Interviewer: This site on cyclic pyranopterin monophosphate synthase combines greasy helices, a strand edge with backbone groups to satisfy, and a charged rim. How does a small protein cover such a surface without stranding polar groups away from water? We start with an 84-residue minibinder.

The target sequence is: MSGDRLTHVTGDGDVTMVDVGHKDKTERRAVVRTRVKLNGETFALLEGQALPKGDVLTTAKIAGIQAGKQTGTLIPLCHPLFLSYLDVRLTPIAADQSIEIEAEARTTAETGVEMEALVAAQIAAMTVYDMCKAVQRDITITDCRLVHKSGGRSGTYEENPG

The starting binder is: GILRINSTISASGSDPEADAKDFVIQFLRALRVIRRADEDDDVQVPPNITIKASAEVISLARDLMLGAIAAGETSDELEARLSS

Modelled complex:
């Protein structure tokens, strides 16, 4: 025997309770930038792919991306988060013998992706260190910072590009 | 207004393991501040983190963070373990 079941009925009064206050999913983007300062010898070896551990930039990129994807394990969220995009870009800057690292994360979610970008950038920077340590022991990672955030209720944050 | 987190993490002690643990703890705290600000959706938190440490300290810190991720350890669990 099966019972009849009415689907939702719209009407006046308390037939339906609709929660109109829940947070909307939006497109969220975060960009974090940091810089690894090297000495001239280490920088030259890195650019020429002559360091003992091989291709430092590619290895650091992969390590950063992998760590960024796993950030939800480290900092659990109220709402599950699935990244639609994560990249880590490493750019040698000969003028000051540094590697600029920029991590970009995107999702459609109720929360931002600043943490994922930050973890990705930081692990990439630390991987550059780890691979250069046979040649240079005193490396500085500097100015790890959010340079762009968008999609939140507070609007877009952008670091002055000047 | 905007809440800013500015940290310089320097390791100058003779104990690289202790310095690496301290770095990881400070980094985890910065991440949690960012998460709370984002969940409140009220305050932009533009962190600025600078690290000056030996390669040994940085390598140990990296291993601690990657190990926690691989083990499924939360930041609270990791900080508690590193502080004991």
């Amino acid at each position: 025997m099966s019972g009849d079941r009415l689907t939702h009925v719209t009407g006046d009064g308390d037939v339906t309770m609709v929660d109109v206050g829940h947070k909307d999913k939006t497109e969220r983007r975060a960009v974090v930038r940091t810089r690894v300062k090297l000495n001239g010898e280490t920088f030259a070896l890195l650019e020429g792919q002559a360091l003992p551990k091989g291709d430092v930039l590619t290895t650091a990129k992969i390590a950063g991306i992998q760590a960024g994807k796993q950030t939800g394990t480290l900092i659990p969220l109220c709402h599950p988060l699935f990244l639609s995009y994560l990249d880590v870009r490493l750019t040698p800057i000969a003028a000051d013998q540094s590697i600029e690292i920029e991590a970009e994360a995107r999702t459609t979610a109720e929360t931002g992706v600043e943490m994922e970008a930050l973890v990705a950038a930081q692990i990439a920077a630390m991987t550059v260190y780890d691979m250069c340590k046979a040649v240079q022991r005193d490396i500085t990672i500097t100015d790890c910072r959010l340079v762009h955030k968008s999609g939140g209720r507070s609007g877009t944050y952008e670091e002055n590009p000047g | 207004g905007i809440l800013r987190i500015n940290s310089t993490i320097s390791a100058s002690g003779s104990d690289p393991e202790a310095d690496a643990k301290d770095f990881v703890i400070q980094f985890l705290r910065a991440l949690r501040v960012i998460r709370r600000a984002d969940e409140d959706d009220d305050v932009q938190v533009p962190p600025n983190i600078t690290i000056k440490a030996s390669a040994e300290v940085i390598s140990l810190a990296r291993d601690l963070m990657l190990g926690a991720i691989a083990a499924g350890e939360t930041s609270d669990e990791l900080e508690a373990r590193l502080s004991s």

Designer: We can approach that by comparing each mutant with the baseline, the best design so far. Every structure, gain, loss and tie here is computed rather than measured.

Interviewer: What happens with Asn48→Tyr/Thr74→Val/Ser75→Val in the binder?

Designer: It ranks worse, so the baseline stays. Tyr48 lies against the target's Asp143 and Arg145, as asparagine does. Val74, however, only grazes target Pro76, and Val75, in the third helix, loses serine's packing and backbone hydrogen bond with target Leu74. Loosening that corner is a plausible cause, though the mutations can't be separated.

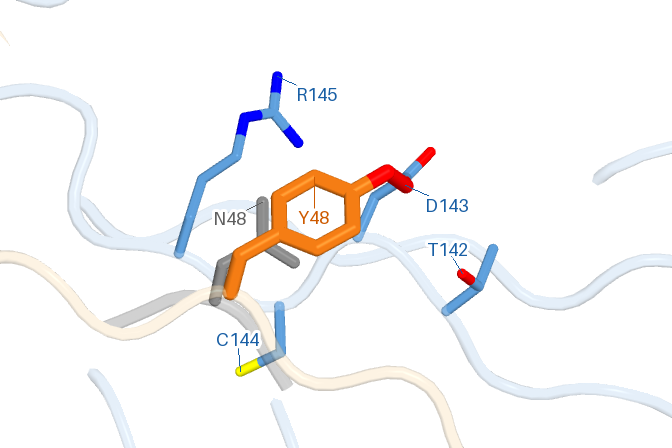
Asn48→Tyr beside target Asp143 and Arg145, with the old side chain gray, the new one orange and target residues blue. Only one of the repeated predictions is pictured each time, with dashes for its possible hydrogen bonds; the description keeps to bonds found in a majority of the models.

Interviewer: And Leu66→Met, in the second helix?

Designer: The ranking hardly moves. Both side chains rest on target Ile123, so one nonpolar residue seems to stand in for the other. We keep leucine.

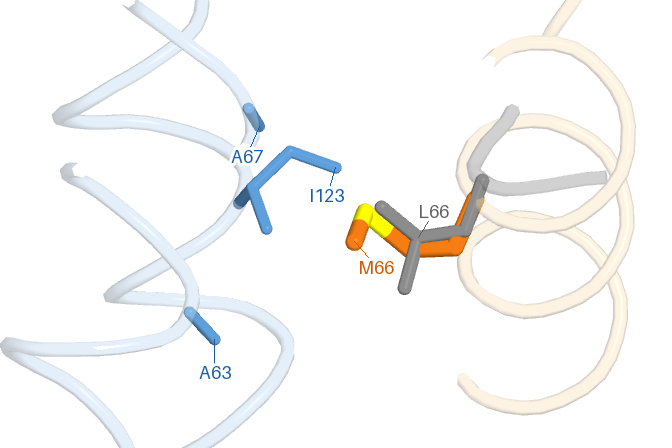
Leu66→Met with target Ala63, Ala67 and Ile123.

Interviewer: How does Asp38→Tyr/Ile51→Leu/Met65→Leu fare?

Designer: It is predicted to bind better and becomes the baseline. Asp38, in the first helix, forms a salt bridge with target Lys149 but sits near the like charge of Glu114. Tyrosine instead lies against target Glu114 and Leu146, which may relieve repulsion. On the binder's second strand, Leu51 keeps the backbone pairing with target Ile141 and adds contact with Gln122. Leu65, in the second helix, reaches target Met126 as well as Ile123. Any of these could contribute.

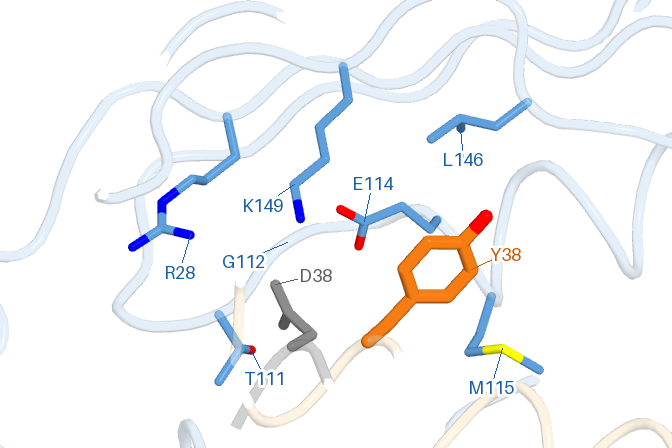
Asp38→Tyr among target Glu114, Met115, Leu146 and Lys149.

Interviewer: What about Leu65→Phe?

Designer: That mutant ranks worse. Leucine spans target Ile123 and Met126, whereas the ring keeps Ile123 and trades Met126 for Leu74. The space probably suits a branched aliphatic side chain better than a broad, flat one, so Leu65 stays.

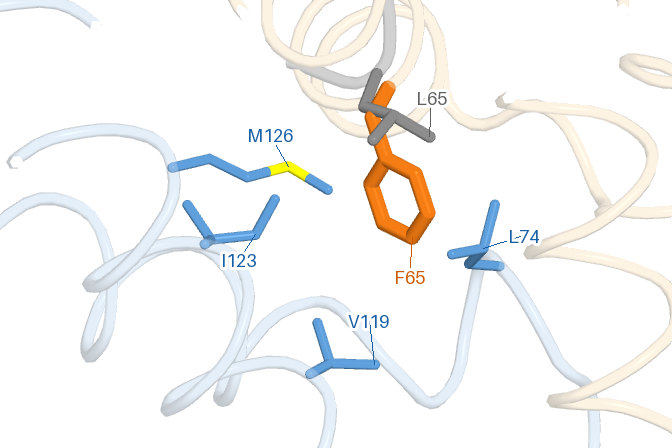
Leu65→Phe with target Leu74, Ile123 and Met126.

Interviewer: Take Pro46→Lys, on the second strand.

Designer: Predicted binding improves, and lysine is carried forward. Proline touches target Leu146 and Tyr157, while lysine touches only Tyr157 and forms no salt bridge, so its own contacts don't explain the gain. Nearby, the binder's Asp41 switches its salt bridge from target Lys149 to Arg28 and gains a backbone hydrogen bond with Ser154. Removing proline's constraint may let that loop settle differently.

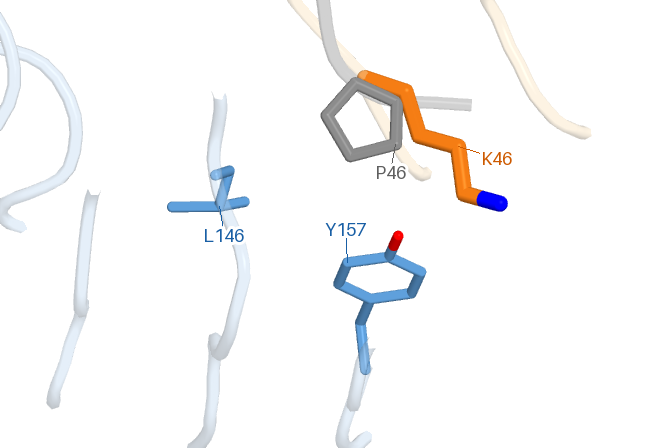
Pro46→Lys near target Leu146 and Tyr157.

Interviewer: What comes of Tyr38→Leu/Ala55→Gly/Ser75→Ala?

Designer: It ranks about the same, leaving the baseline in place. Leu38 meets target Glu114 and Met115, suggesting that this position needn't be aromatic. Gly55 gives up alanine's close contact with target Lys133 and Arg137. Ala75 retains the backbone hydrogen bond to target Leu74, which needs no hydroxyl. Small gains and losses could be cancelling.

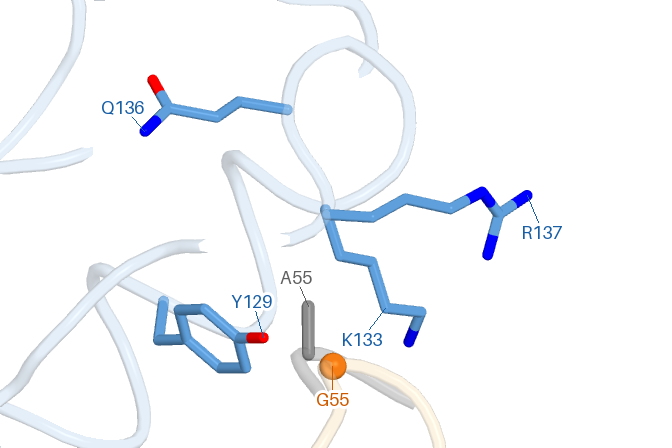
Ala55→Gly beside target Lys133 and Arg137.

Interviewer: And Asp41→Trp/Ile49→Tyr/Ser75→Val?

Designer: This one is predicted to bind far worse and is dropped. Asp41 ties a binder loop to the target through the Arg28 salt bridge and hydrogen bonds to the backbone of Arg153 and Ser154. Tryptophan loses all of that and merely brushes target Val18. Tyr49 still pairs with the target strand, and Val75 this time holds on to target Leu74. The lost aspartate is therefore my main suspect, although it isn't tested alone.

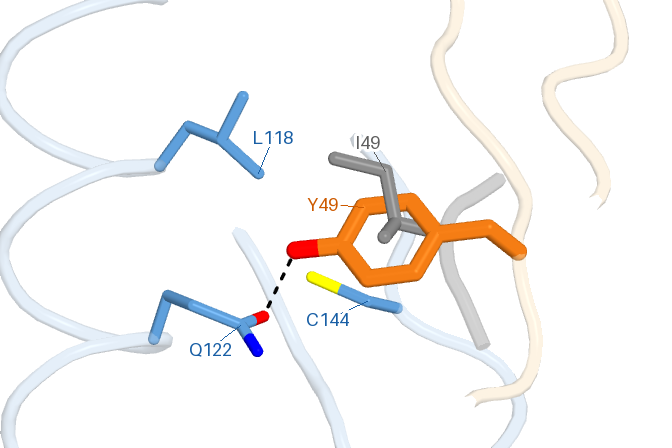
Ile49→Tyr with target Leu118, Gln122 and Cys144.

Interviewer: Where does Leu3→Glu/Leu51→Ile/Ile58→Val land?

Designer: Roughly level with the baseline, which we retain. Binder position 3 has no lasting target contact either way. Ile51 sits more loosely than leucine against target Gln122 and Ile141, while Val58 keeps target Met126 and Tyr129 and adds Ile139. Swaps among these branched nonpolar residues appear tolerable, at least together.

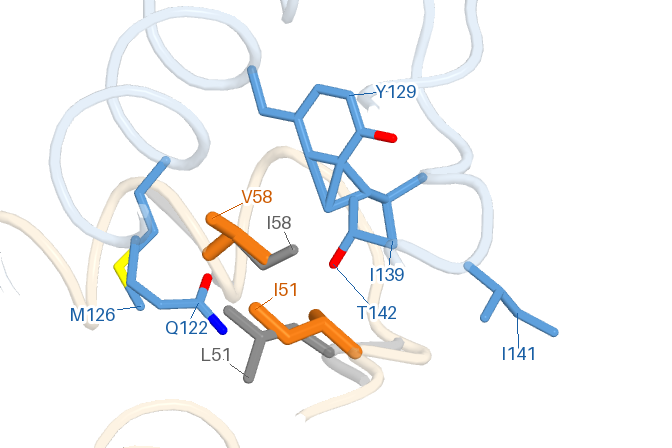
Leu51→Ile/Ile58→Val with target Gln122, Met126, Tyr129, Ile139 and Ile141.

Interviewer: What does Glu56→Asp do?

Designer: Predicted binding is essentially unchanged, so glutamate stays. In the second helix, the shorter aspartate forms a salt bridge with target Arg137, where glutamate has no stable partner. An exposed ion pair may only just repay the cost of displacing water.

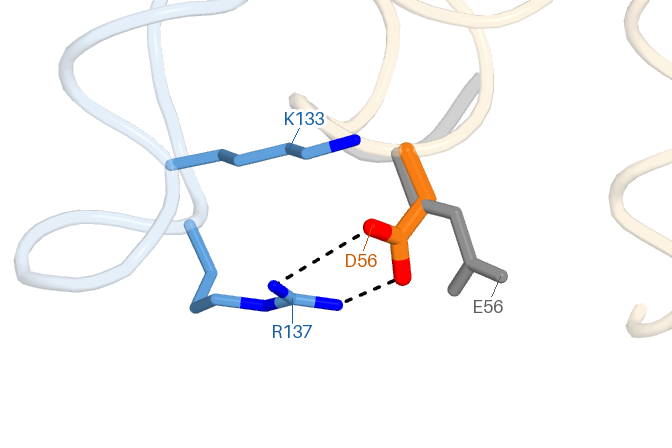
Glu56→Asp near target Lys133 and Arg137.

Interviewer: And Lys52→Gln, on the second strand?

Designer: It ranks much the same. Lysine only skims target Thr140, and glutamine makes no lasting contact, so there seems little at stake in this side chain. The baseline keeps lysine.

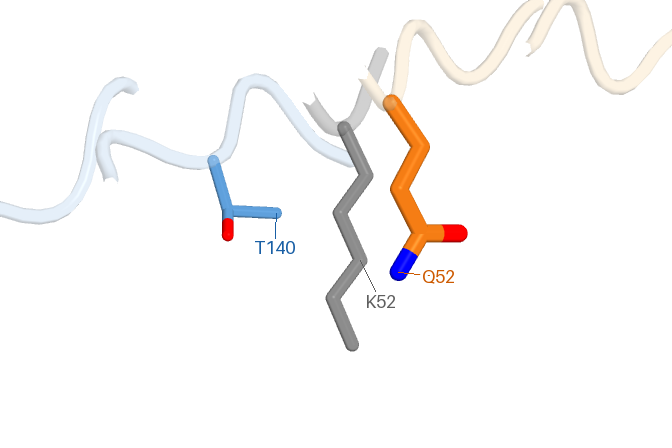
Lys52→Gln beside target Thr140.

Interviewer: How about Leu28→Asn/Leu51→Ala/Ala53→Phe?

Designer: It ranks far worse and isn't kept. Position 28 is at the fringe of target Leu74 before and after. Ala51 loses leucine's packing against target Gln122 and Ile141, and its backbone bonds to Thr142 instead of Ile141. Phe53 bonds to target Thr140, whereas alanine lies loosely by Ile139. My inference is that removing bulk at one strand position and adding it at another disturbs how the strands line up.

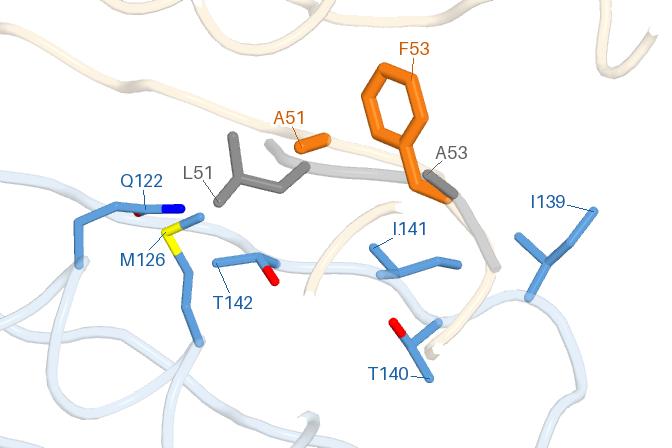
Leu51→Ala/Ala53→Phe with target Gln122, Met126 and Ile139 through Thr142.

Interviewer: What is the result for Pro47→Leu?

Designer: No appreciable change in rank, and proline remains. This strand residue moves from target Leu146 to Leu118, while the binder's Lys46 loses target Tyr157 and its Asn48 loses packing with target Asp143 and Arg145. It looks like an even trade.

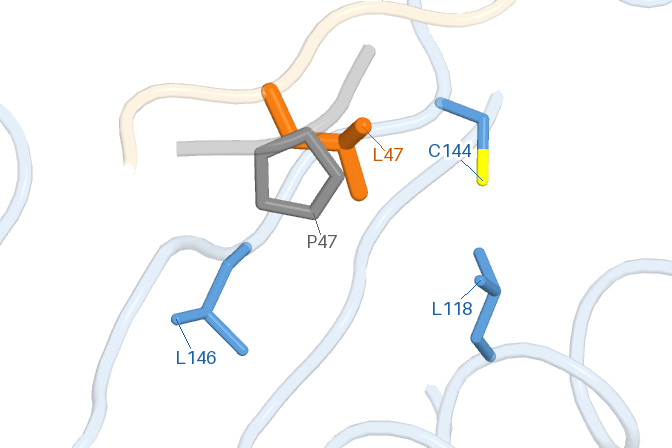
Pro47→Leu among target Leu118, Cys144 and Leu146.

Interviewer: Consider Phe27→Ala/Ala53→Met/Ile69→Asn.

Designer: The prediction is much worse binding, so the baseline holds. Phe27, in the first helix, covers target Gln122 and Met126, and alanine reaches neither. Ile69, in the second, touches target Ala67, Gln70 and Leu74, while polar asparagine keeps only Gln70. Met53 gains a backbone hydrogen bond with target Ile139. Stripping nonpolar cover from the target's helices probably outweighs that, though I can't apportion the loss.

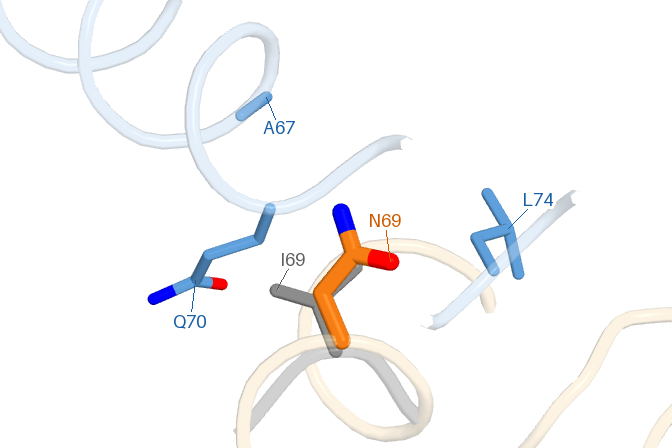
Ile69→Asn with target Ala67, Gln70 and Leu74.

Interviewer: And Val33→Glu/Ser54→Asp/Arg62→Leu?

Designer: It ranks better, and all three mutations enter the baseline. Arg62, in the second helix, has a hydrogen bond to target Thr127 and a salt bridge with Asp130. Leucine forfeits those bonds but keeps the packing and extends it to target Ile123, which may suit this partly greasy patch. Asp54 forms a salt bridge with target Arg137, which serine scarcely reaches, and the binder's Glu56 joins in. Position 33 stays off the interface. Either packing or charge pairing could explain the gain.

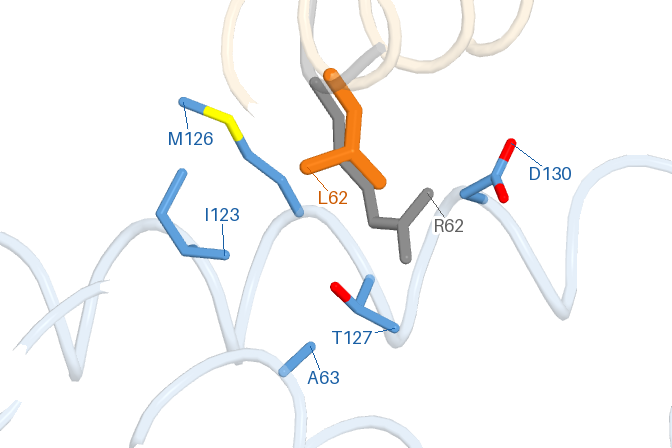
Arg62→Leu against target Ile123, Met126, Thr127 and Asp130.

Interviewer: What happens with Asp42→Gly/Ala55→Leu/Glu73→Ile?

Designer: That mutant is predicted to bind worse and is set aside. Gly42 loses aspartate's salt bridge with target Arg153 and may make the binder loop floppier. Leu55 keeps alanine's contacts and adds target Tyr129, but the binder's Ser59 loses its packing with target Lys133, so crowding is possible too. Position 73 remains marginal to target Thr73 and Leu74.

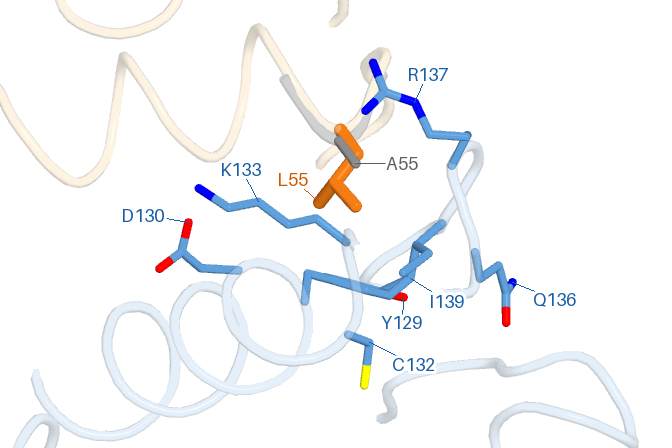
Ala55→Leu with target Tyr129, Lys133, Arg137 and Ile139.

Interviewer: And Glu73→Arg?

Designer: It is about even with the baseline, so glutamate is retained. Either loop residue only grazes target Thr73 and Leu74, which may be why reversing the charge matters so little. The salt bridge between binder Glu56 and target Arg137 also disappears, without evident cost.

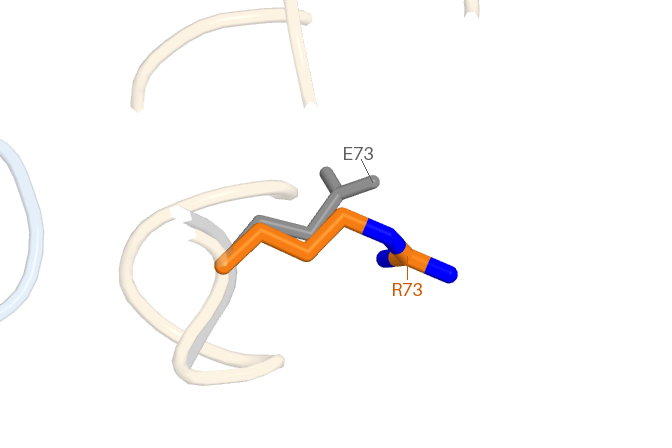
Glu73→Arg, with no target residue close enough to be drawn.

Interviewer: Which design comes out best overall?

Designer: The one carrying Val33→Glu/Asp38→Tyr/Pro46→Lys/Ile51→Leu/Ser54→Asp/Arg62→Leu/Met65→Leu. It ranks far better than the start, and its interface is modelled with confidence.

Its sequence is: GILRINSTISASGSDPEADAKDFVIQFLRALREIRRAYEDDDVQVKPNITLKADAEVISLALDLLLGAIAAGETSDELEARLSS

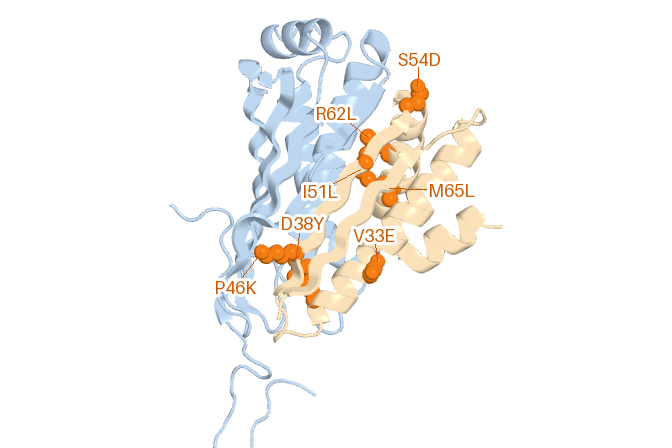
The final complex, with the target pale blue, the binder pale orange and side chains that differ from the start as orange spheres.

Interviewer: So what does this target want from a binder?

Designer: The predictions favor a nonpolar face against the target's helices. The binder's Phe27, Leu51, Ile58, Leu62 and Leu65 surround target Met126, its Leu31 and Ile34 cover target Met115, and its Ile69 meets target Ala67 and Gln70. Similar aliphatic residues are often interchangeable, but position 65 prefers leucine to phenylalanine. At position 38, beside target Glu114, uncharged tyrosine or leucine appears suitable.

They also favor a strand whose backbone, at binder positions 49, 51 and 53, pairs with the target edge from Ile139 to Cys144, with lysine rather than proline at binder position 46. Around the rim, acidic residues face arginines: binder Asp41, Asp42 and Asp54 pair with target Arg28, Arg153 and Arg137 respectively, although an extra salt bridge alone doesn't guarantee a gain.

The changes to avoid, judging from mutations made in combination, are shrinking binder Phe27 or Leu51 to alanine, making Ile69 polar, removing the loop aspartates, and loosening the hold of Thr74 and Ser75 on target Pro76 and Leu74. Bulky residues at binder position 53 appear only in mutants that rank far worse, so alanine is the safer choice there.